The starting design is an antibody Fv modelled against a disulfide bond formation protein from Bacilli, and it rests on a largely helical surface of the target, mostly through its heavy chain. Nothing here has been tested for binding: the structures and the effects of every swap are computed predictions.

Target: MTSSLKQIAEKIVFIIEEEYPKQKSVTGSIQSIYQLANAIIESGEVAKNINLKSLVRMFADETTHYQSEIIYLLQDLDKELKKNEHKR

Starting design: VH: QVQLQQSGPRLVRPSQTLSLTCAISGDSVSNYRRAWSWIRQSPSRGLEWLGRTTAVSSDLNKYAVSVESRITVNPDTSRNQFTLQLNSVTPEDTALYYCARSEQIEDEGPYFGYWGQGTLVTVSS VL: QSALTQPASVSGSPGQSITISCTGTSSAIGNTNSIHWYQQHPDKAPKVLLYEVSKRASGVSSRFSGSKSGNTASLTISGLQAEDQADYHCQSNLPGGLKVFGGGTKLTVL

Predicted starting complex, target first:
């Protein structure tokens, strides 16, 4: 995995630990996003068929934080994953 | 054995920039799970959190609304330290300034577990 | 002044119990357990005393306890001792990663 994926994931982890500390431990979009980001940091692997647009929608619906940096970071993550698909 | 050691001037004139440095030992400013903050204390306002930085990215910096137009907090990874710059100071910025590290908690927002020794900054003509 | 309200001062005699309050909004106190307490002796930096409402930091005596009811968090010191004379600050985490402190309480041991 590229260093860009790792940097995006580190930003996601930092924000969740600072701003959503309860939600990372409770079933929901934030926990899913937190687990995804930590997996990227720890192993460099992203599960195939992850629907990042769906996670963005779930996050927005659950939190109503439409201006959260998490939304932009998930979009950045989606773009970076699509770059890796084209490099095949 | 984390220690935070502050340095910087004790007297600053009005309209100038207040600059302070916090050197870190026993940890790395580059640790992506750490937030590094500046907090000040005055008799009239008590403790006041000013802002934080992380070495992950400068766009993750966060500042208190009261100072956000005048403040910058930055990491310096090469010297393992972080800095405060507060522009256009007035006598109301006279305070005891502390640097601090946030301690992450599993299910709650962080507290400040390590503090620098404090720097009393006087803003006067 | 401060988004969290503490009494400016409290006093007690050795052996007594005292309570220091910290009152705020539902977002600052009522709906969160991100409420922390610091003890500060003269000319010293604050030191964390309690975190998450009631959890004691390492080395803190069981004489110190914390609770929360509604929009008020409370620090209780039982068996008051001379060395407890200090300033006490509460802190919360506001939405968006912002941090706020109470105005501080000076405890005098008589």

Residues are numbered sequentially along each chain. Heavy Ala35, Arg52, Thr54 and Leu60 gather around target Phe14, while heavy Tyr32 lies against target Glu10, Val13 and Ile41. Heavy Arg33 pairs with target Glu17, heavy Arg52 and light Lys99 with target Glu18, and heavy Lys62 with target Glu19. An acidic stretch of CDR-H3 meets target Lys22, Lys24 and Ser25. This Fv is the first working design, the one on which new designs are built and against which they are judged.

Design 1 swaps heavy Arg52 to Phe, Leu60 to Tyr and Asp107 to Arg. The arginine touches target Phe14 and pairs with Glu18, the leucine contacts target Lys11, Phe14 and Ile15, and the aspartate hydrogen-bonds to target Ser25. Together the swaps are predicted to destabilize the complex greatly. No reliable pose emerges, but losing a salt bridge and placing a positive charge near the target's lysines are both plausible costs.

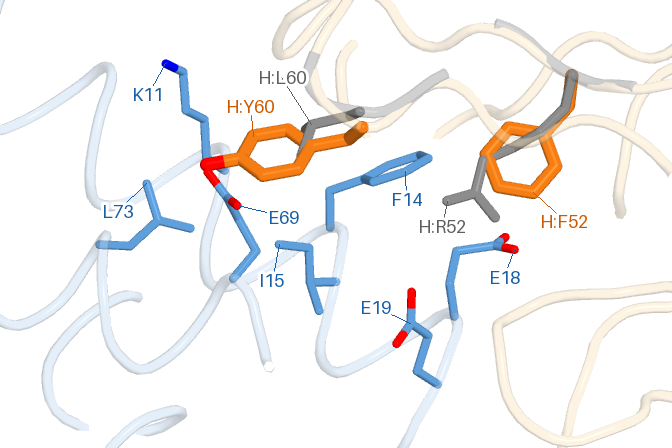
Heavy Leu60 to Tyr and Arg52 to Phe are overlaid on the earlier pose, with old side chains gray, new ones orange, and target residues, including Phe14 and Glu18, blue. These views use one predicted model apiece and draw its polar contacts as dashes; the text goes by what most predictions agree on, which may be fewer bonds.

Design 2 combines heavy Leu60 to Tyr with light Gly96 to Lys. The CDR-H2 leucine borders target Phe14, and the CDR-L3 glycine grazes target Glu19. The prediction is a less stable complex. Its geometry is uncertain, so poor accommodation of the tyrosine ring cannot be separated from the loss of a flexible glycine.

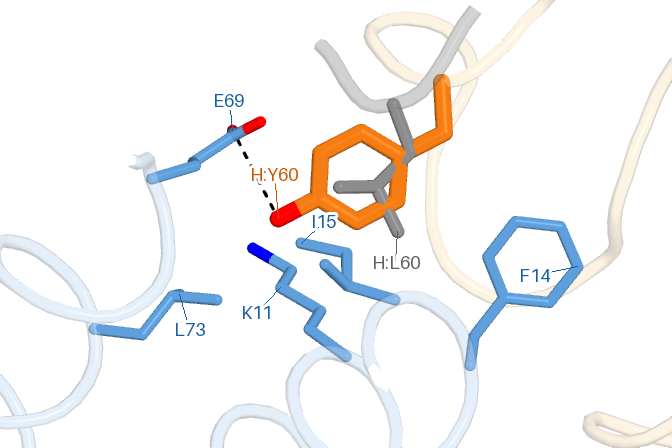
Heavy Leu60 to Tyr is shown with target Lys11, Phe14 and Ile15.

Design 3 makes one swap, heavy Pro110 to Ala, at a CDR-H3 position in marginal contact with target Glu18. A large destabilization is predicted, and the Fv cannot be placed with confidence. So faint a contact hardly explains the loss; proline restricts the backbone and may hold the loop in a shape that fits the target.

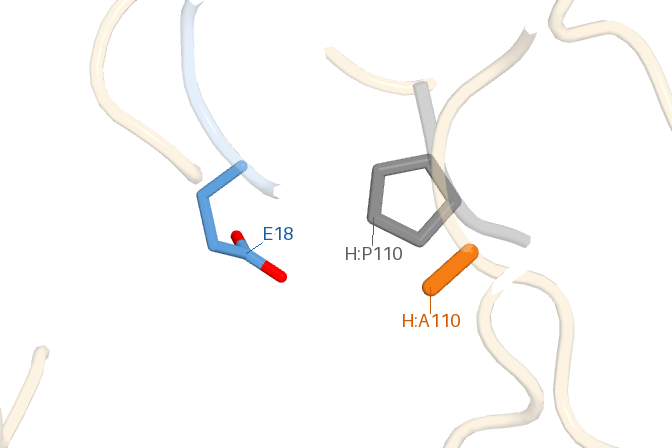
Heavy Pro110 to Ala is shown beside target Glu18.

Design 4 changes heavy Arg33 to Tyr, Val56 to Trp and Ser57 to Asp. The arginine pairs with target Glu17, the valine lies on target Glu10 and Lys11, and the serine touches that same lysine. This set is predicted to destabilize the complex severely, leaving no trustworthy contacts to inspect. Making the binder more negative near target glutamates could be responsible, as could the bulk of tryptophan.

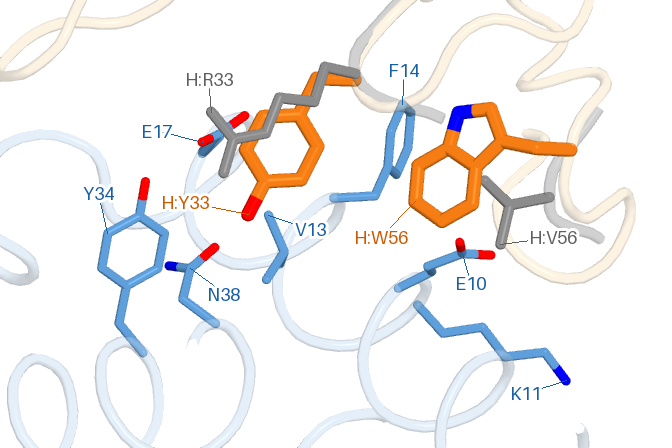
Heavy Val56 to Trp and Arg33 to Tyr are overlaid on the earlier pose near target Glu10, Lys11, Phe14 and Glu17.

Design 5 swaps heavy Thr54 to Trp, Ser102 to Arg and Gln104 to His. The threonine touches target Phe14, the serine has no consistent partner, and the glutamine hydrogen-bonds to target Glu18. The combination is predicted to destabilize the complex. With the pose unresolved, no single swap can be blamed, though tryptophan may crowd the space beside target Phe14.

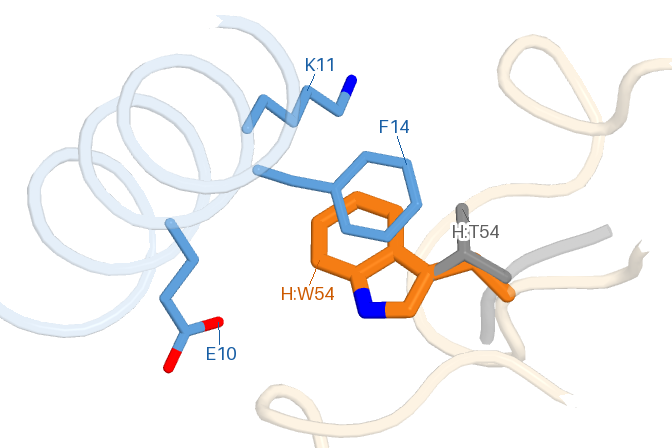
Heavy Thr54 to Trp is shown with target Glu10, Lys11 and Phe14.

In design 6, heavy Ala35 to Met replaces a contact with target Phe14, and heavy Asp107 to Gln replaces the hydrogen-bond partner of target Ser25. Destabilization is predicted, again without a dependable pose. Methionine may be too long for the alanine's niche, or the neutral glutamine may give up an attraction to nearby target lysines.

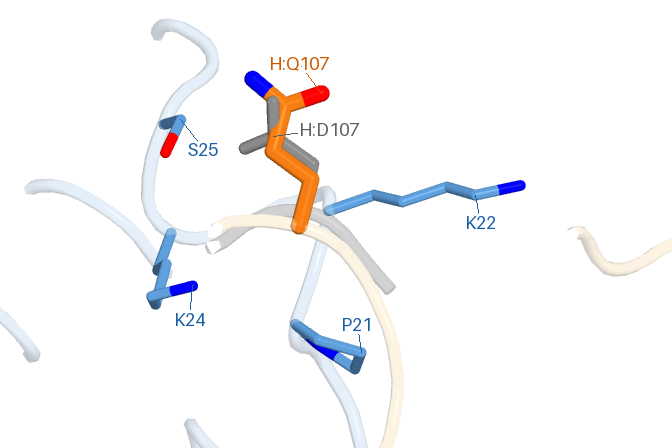
Heavy Asp107 to Gln is shown with target Pro21, Lys22, Lys24 and Ser25.

Design 7 swaps heavy Ile105 to Val, heavy Glu106 to Asp and light Asn33 to Asp. The isoleucine brushes target Lys24, the glutamate shares a backbone hydrogen bond with it, and the asparagine just reaches target Lys22. Predicted stability is essentially unchanged, so the working design stays. Both heavy positions keep their contacts, as conservative swaps often do. Light Asp33 gains a salt bridge to target Lys22, without a net benefit in this combination.

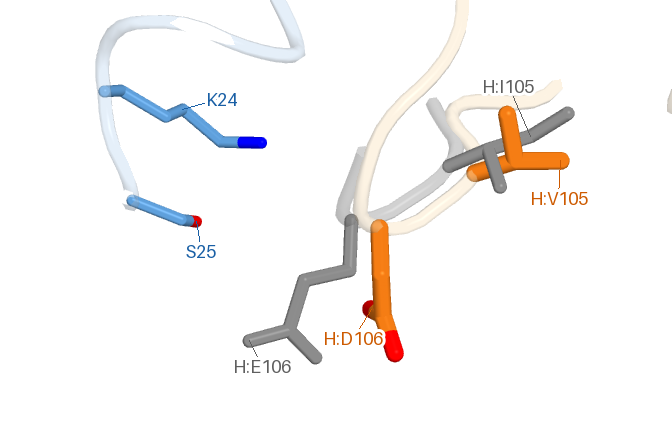
Heavy Glu106 to Asp and Ile105 to Val are shown with target Lys24 and Ser25.

Design 8 carries only heavy Ser102 to Arg, at a CDR-H3 position where serine makes no lasting contact. The swap is predicted to stabilize the complex, and this becomes the working design. The arginine lies against target Glu18 and forms a salt bridge with it, probably because its length carries a positive charge across a gap that serine cannot span. Elsewhere, heavy Asp59 gains a salt bridge to target Lys11 and heavy Glu108 loses one to target Lys22. The loss in design 5 therefore likely involves its other swaps.

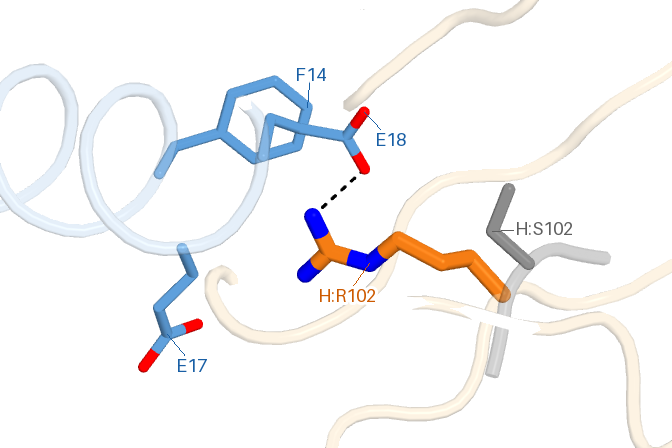
Heavy Ser102 to Arg is shown with target Phe14, Glu17 and Glu18.

Design 9 changes heavy Arg102 to Glu, light Asn33 to Asp and light Lys99 to Arg. The original arginine and lysine both pair with target Glu18, while the asparagine skims target Lys22. The predicted result is a far less stable complex, with no well-defined pose. Repulsion between the new glutamate and target Glu17 and Glu18 is a likely cause, although the light-chain swaps may contribute.

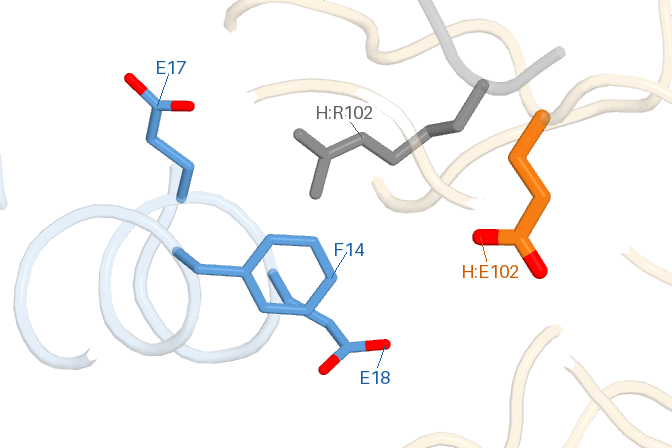
Heavy Arg102 to Glu is shown with target Phe14, Glu17 and Glu18.

Design 10 pairs heavy Val56 to Ile with light Asn33 to Asp. The valine rests on target Glu10 and Lys11 and has a backbone hydrogen bond with target Gln7; the asparagine is at the fringe of target Lys22. The pair is predicted to stabilize the complex, and both swaps enter the working design. Isoleucine keeps the valine's contacts and reaches target Phe14, which heavy Arg102 now also touches. Light Asp33 settles against target Lys22 in a salt bridge. Either fuller packing or the charge pair could account for the gain, though the same bridge brings no net improvement in design 7.

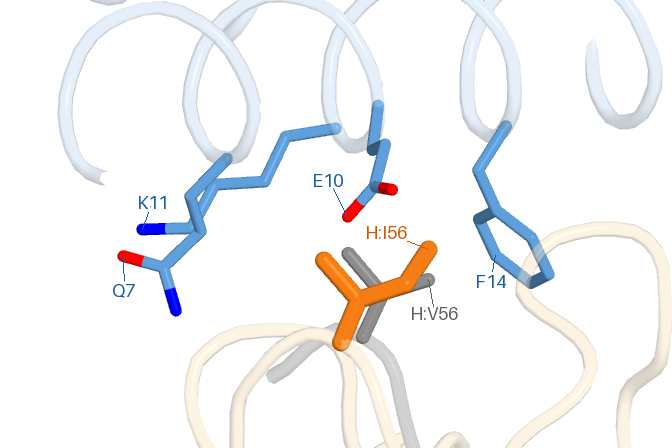
Heavy Val56 to Ile is shown with target Gln7, Glu10, Lys11 and Phe14.

Design 11 swaps heavy Thr54 to Val, against target Phe14, and light Gly96 to Asn, at the edge of target Glu19. The effect on the complex is predicted to be about neutral, and neither swap is kept. Valine resembles threonine in shape and preserves its contact, while the asparagine remains peripheral. Nearby changes may cancel: heavy Tyr32 and Ser57 gain packing, but heavy Ile56 leaves target Phe14 and heavy Arg102 loses a salt bridge that it makes to target Glu17 in the working design.

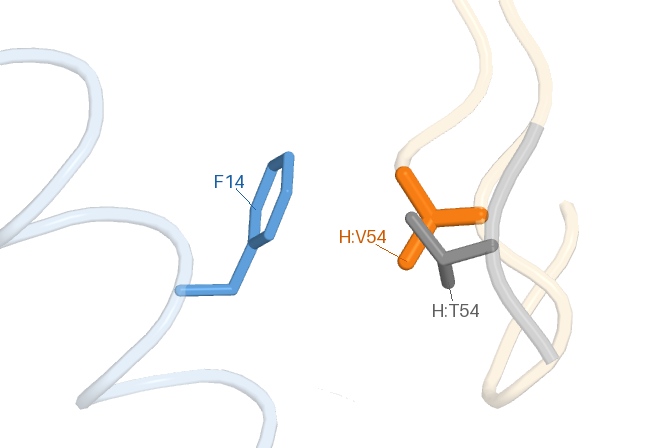
Heavy Thr54 to Val is shown beside target Phe14.

Design 12 reverses a CDR-H1 charge with heavy Arg33 to Glu. The arginine pairs with target Glu17 and hydrogen-bonds to target Asn38. This swap is predicted to destabilize the complex. The glutamate finds no stable partner, heavy Tyr32 loses target Ile41, and heavy Arg102 loses its bridge to target Glu17. This acidic part of the target appears to prefer a positive hydrogen-bond donor opposite it.

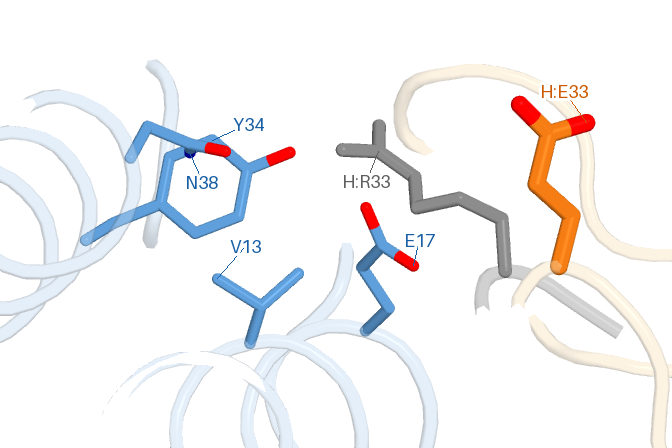
Heavy Arg33 to Glu is shown with target Val13, Glu17, Tyr34 and Asn38.

Design 13 returns heavy Arg102 to Ser, replacing a side chain that touches target Phe14 and bridges to Glu17 and Glu18. The complex is predicted to lose stability. Serine again makes no persistent contact, and although heavy Glu108 recovers its bridge to target Lys22, heavy Asp107 loses its bonds to target Lys24 and Ser25. Together with design 8, this supports a contribution from the arginine in two different backgrounds.

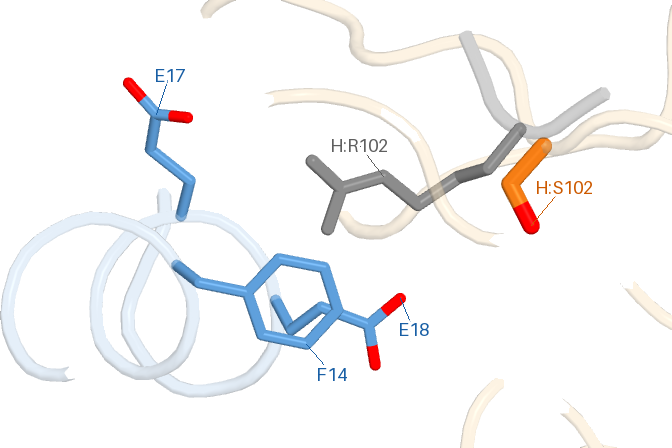
Heavy Arg102 to Ser is shown with target Phe14, Glu17 and Glu18.

Design 14 shortens heavy Leu60 to Val, where leucine contacts target Lys11, Phe14 and Ile15. The swap is predicted neither to stabilize nor to destabilize the complex appreciably, and leucine stays. Valine reaches only target Lys11, and heavy Arg102 loses its bridge to target Glu17, which suggests that the lost contacts contribute little.

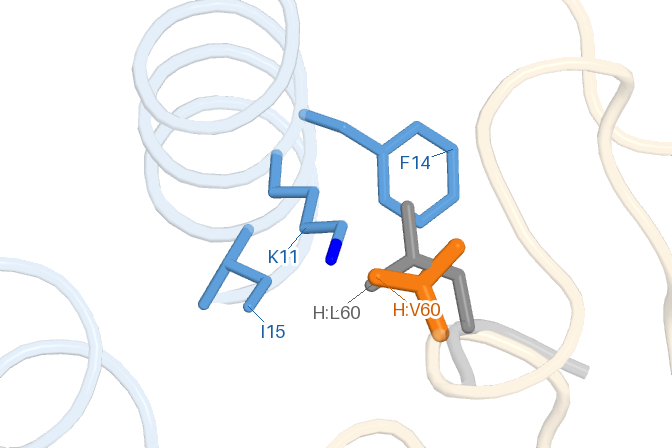
Heavy Leu60 to Val is shown with target Lys11, Phe14 and Ile15.

Design 15 swaps heavy Thr54 to Val, light Thr32 to Ser and light Pro95 to Glu. The heavy threonine touches target Phe14, and neither light residue has a regular contact. Stabilization is predicted, and all three swaps pass into the working design. The valine stays on target Phe14, the serine remains free, and the glutamate only brushes target His65. The surrounding contacts shift just as in the neutral design 11, so they do not explain the gain. An effect on the shape of the light-chain loops is possible.

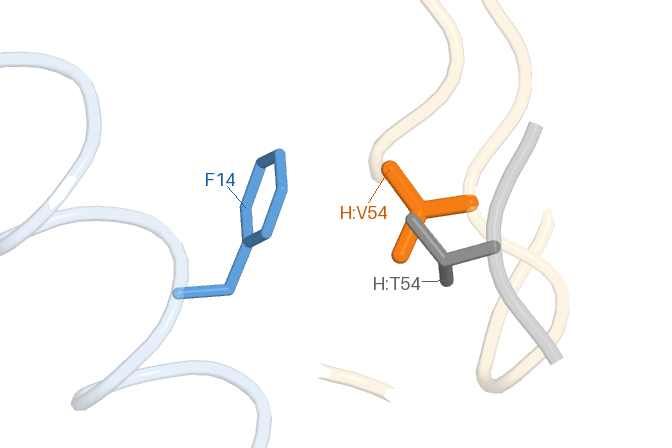
Heavy Thr54 to Val is shown with target Phe14.

Design 16 changes heavy Tyr32 to Arg, heavy Ile105 to Pro and light Gly96 to Asn. The tyrosine covers target Glu10, Val13 and Ile41, the isoleucine has no settled contact, and the glycine grazes target Glu19. These swaps are predicted to destabilize the complex greatly. The arginine pairs with target Glu10 but gives up the ring's packing, and the asparagine stays peripheral. The proline has no steady partner, while its neighbours heavy Glu106 and Asp107 lose their contacts with target Lys24 and Lys22, respectively. Lost nonpolar contact and a distorted CDR-H3 are both plausible causes.

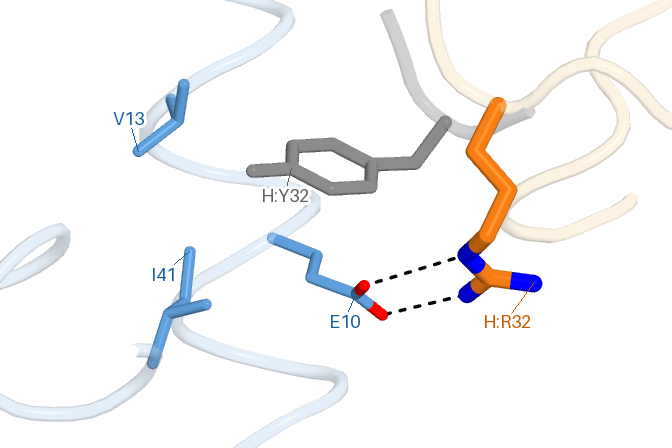
Heavy Tyr32 to Arg is shown with target Glu10, Val13 and Ile41.

The best design overall is design 15, carrying heavy Thr54 to Val, Val56 to Ile and Ser102 to Arg, and light Thr32 to Ser, Asn33 to Asp and Pro95 to Glu. It is predicted to form a much more stable complex than the starting design, with an interface modelled at moderate confidence.

Final design: VH: QVQLQQSGPRLVRPSQTLSLTCAISGDSVSNYRRAWSWIRQSPSRGLEWLGRTVAISSDLNKYAVSVESRITVNPDTSRNQFTLQLNSVTPEDTALYYCARREQIEDEGPYFGYWGQGTLVTVSS VL: QSALTQPASVSGSPGQSITISCTGTSSAIGNSDSIHWYQQHPDKAPKVLLYEVSKRASGVSSRFSGSKSGNTASLTISGLQAEDQADYHCQSNLEGGLKVFGGGTKLTVL

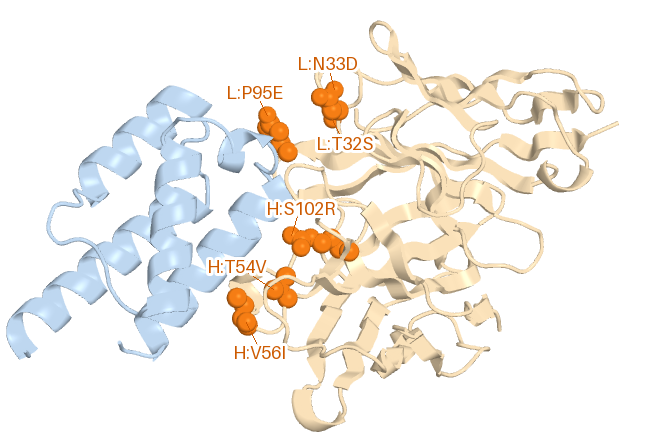
The whole final complex is shown with the target pale blue, the binder pale orange, and side chains that differ from the start as orange spheres.

The predictions favor a binder that surrounds target Phe14 and offers long, positive side chains to target Glu17 and Glu18. The clearest evidence, from single swaps, is for arginine at heavy 33 and 102, with heavy Arg52 and light Lys99 completing the modelled charge network. Around target Phe14 and Lys11, the favored design has small or aliphatic side chains: alanine at heavy 35, valine at 54, isoleucine at 56 and leucine at 60, where valine is also tolerated. Heavy Tyr32 covers target Val13 and Ile41, light Asp33 and Glu52 pair with target Lys22, and heavy Pro110 appears important despite its limited contact.

The predictions disfavor acidic residues opposite target Glu17 and Glu18, and alanine in place of heavy Pro110. Less certainly, because these swaps appear only in combinations, they also disfavor aromatic residues at heavy 52, 54, 56 and 60, a longer side chain at heavy 35, proline at heavy 105, and loss of heavy Tyr32 or Asp107.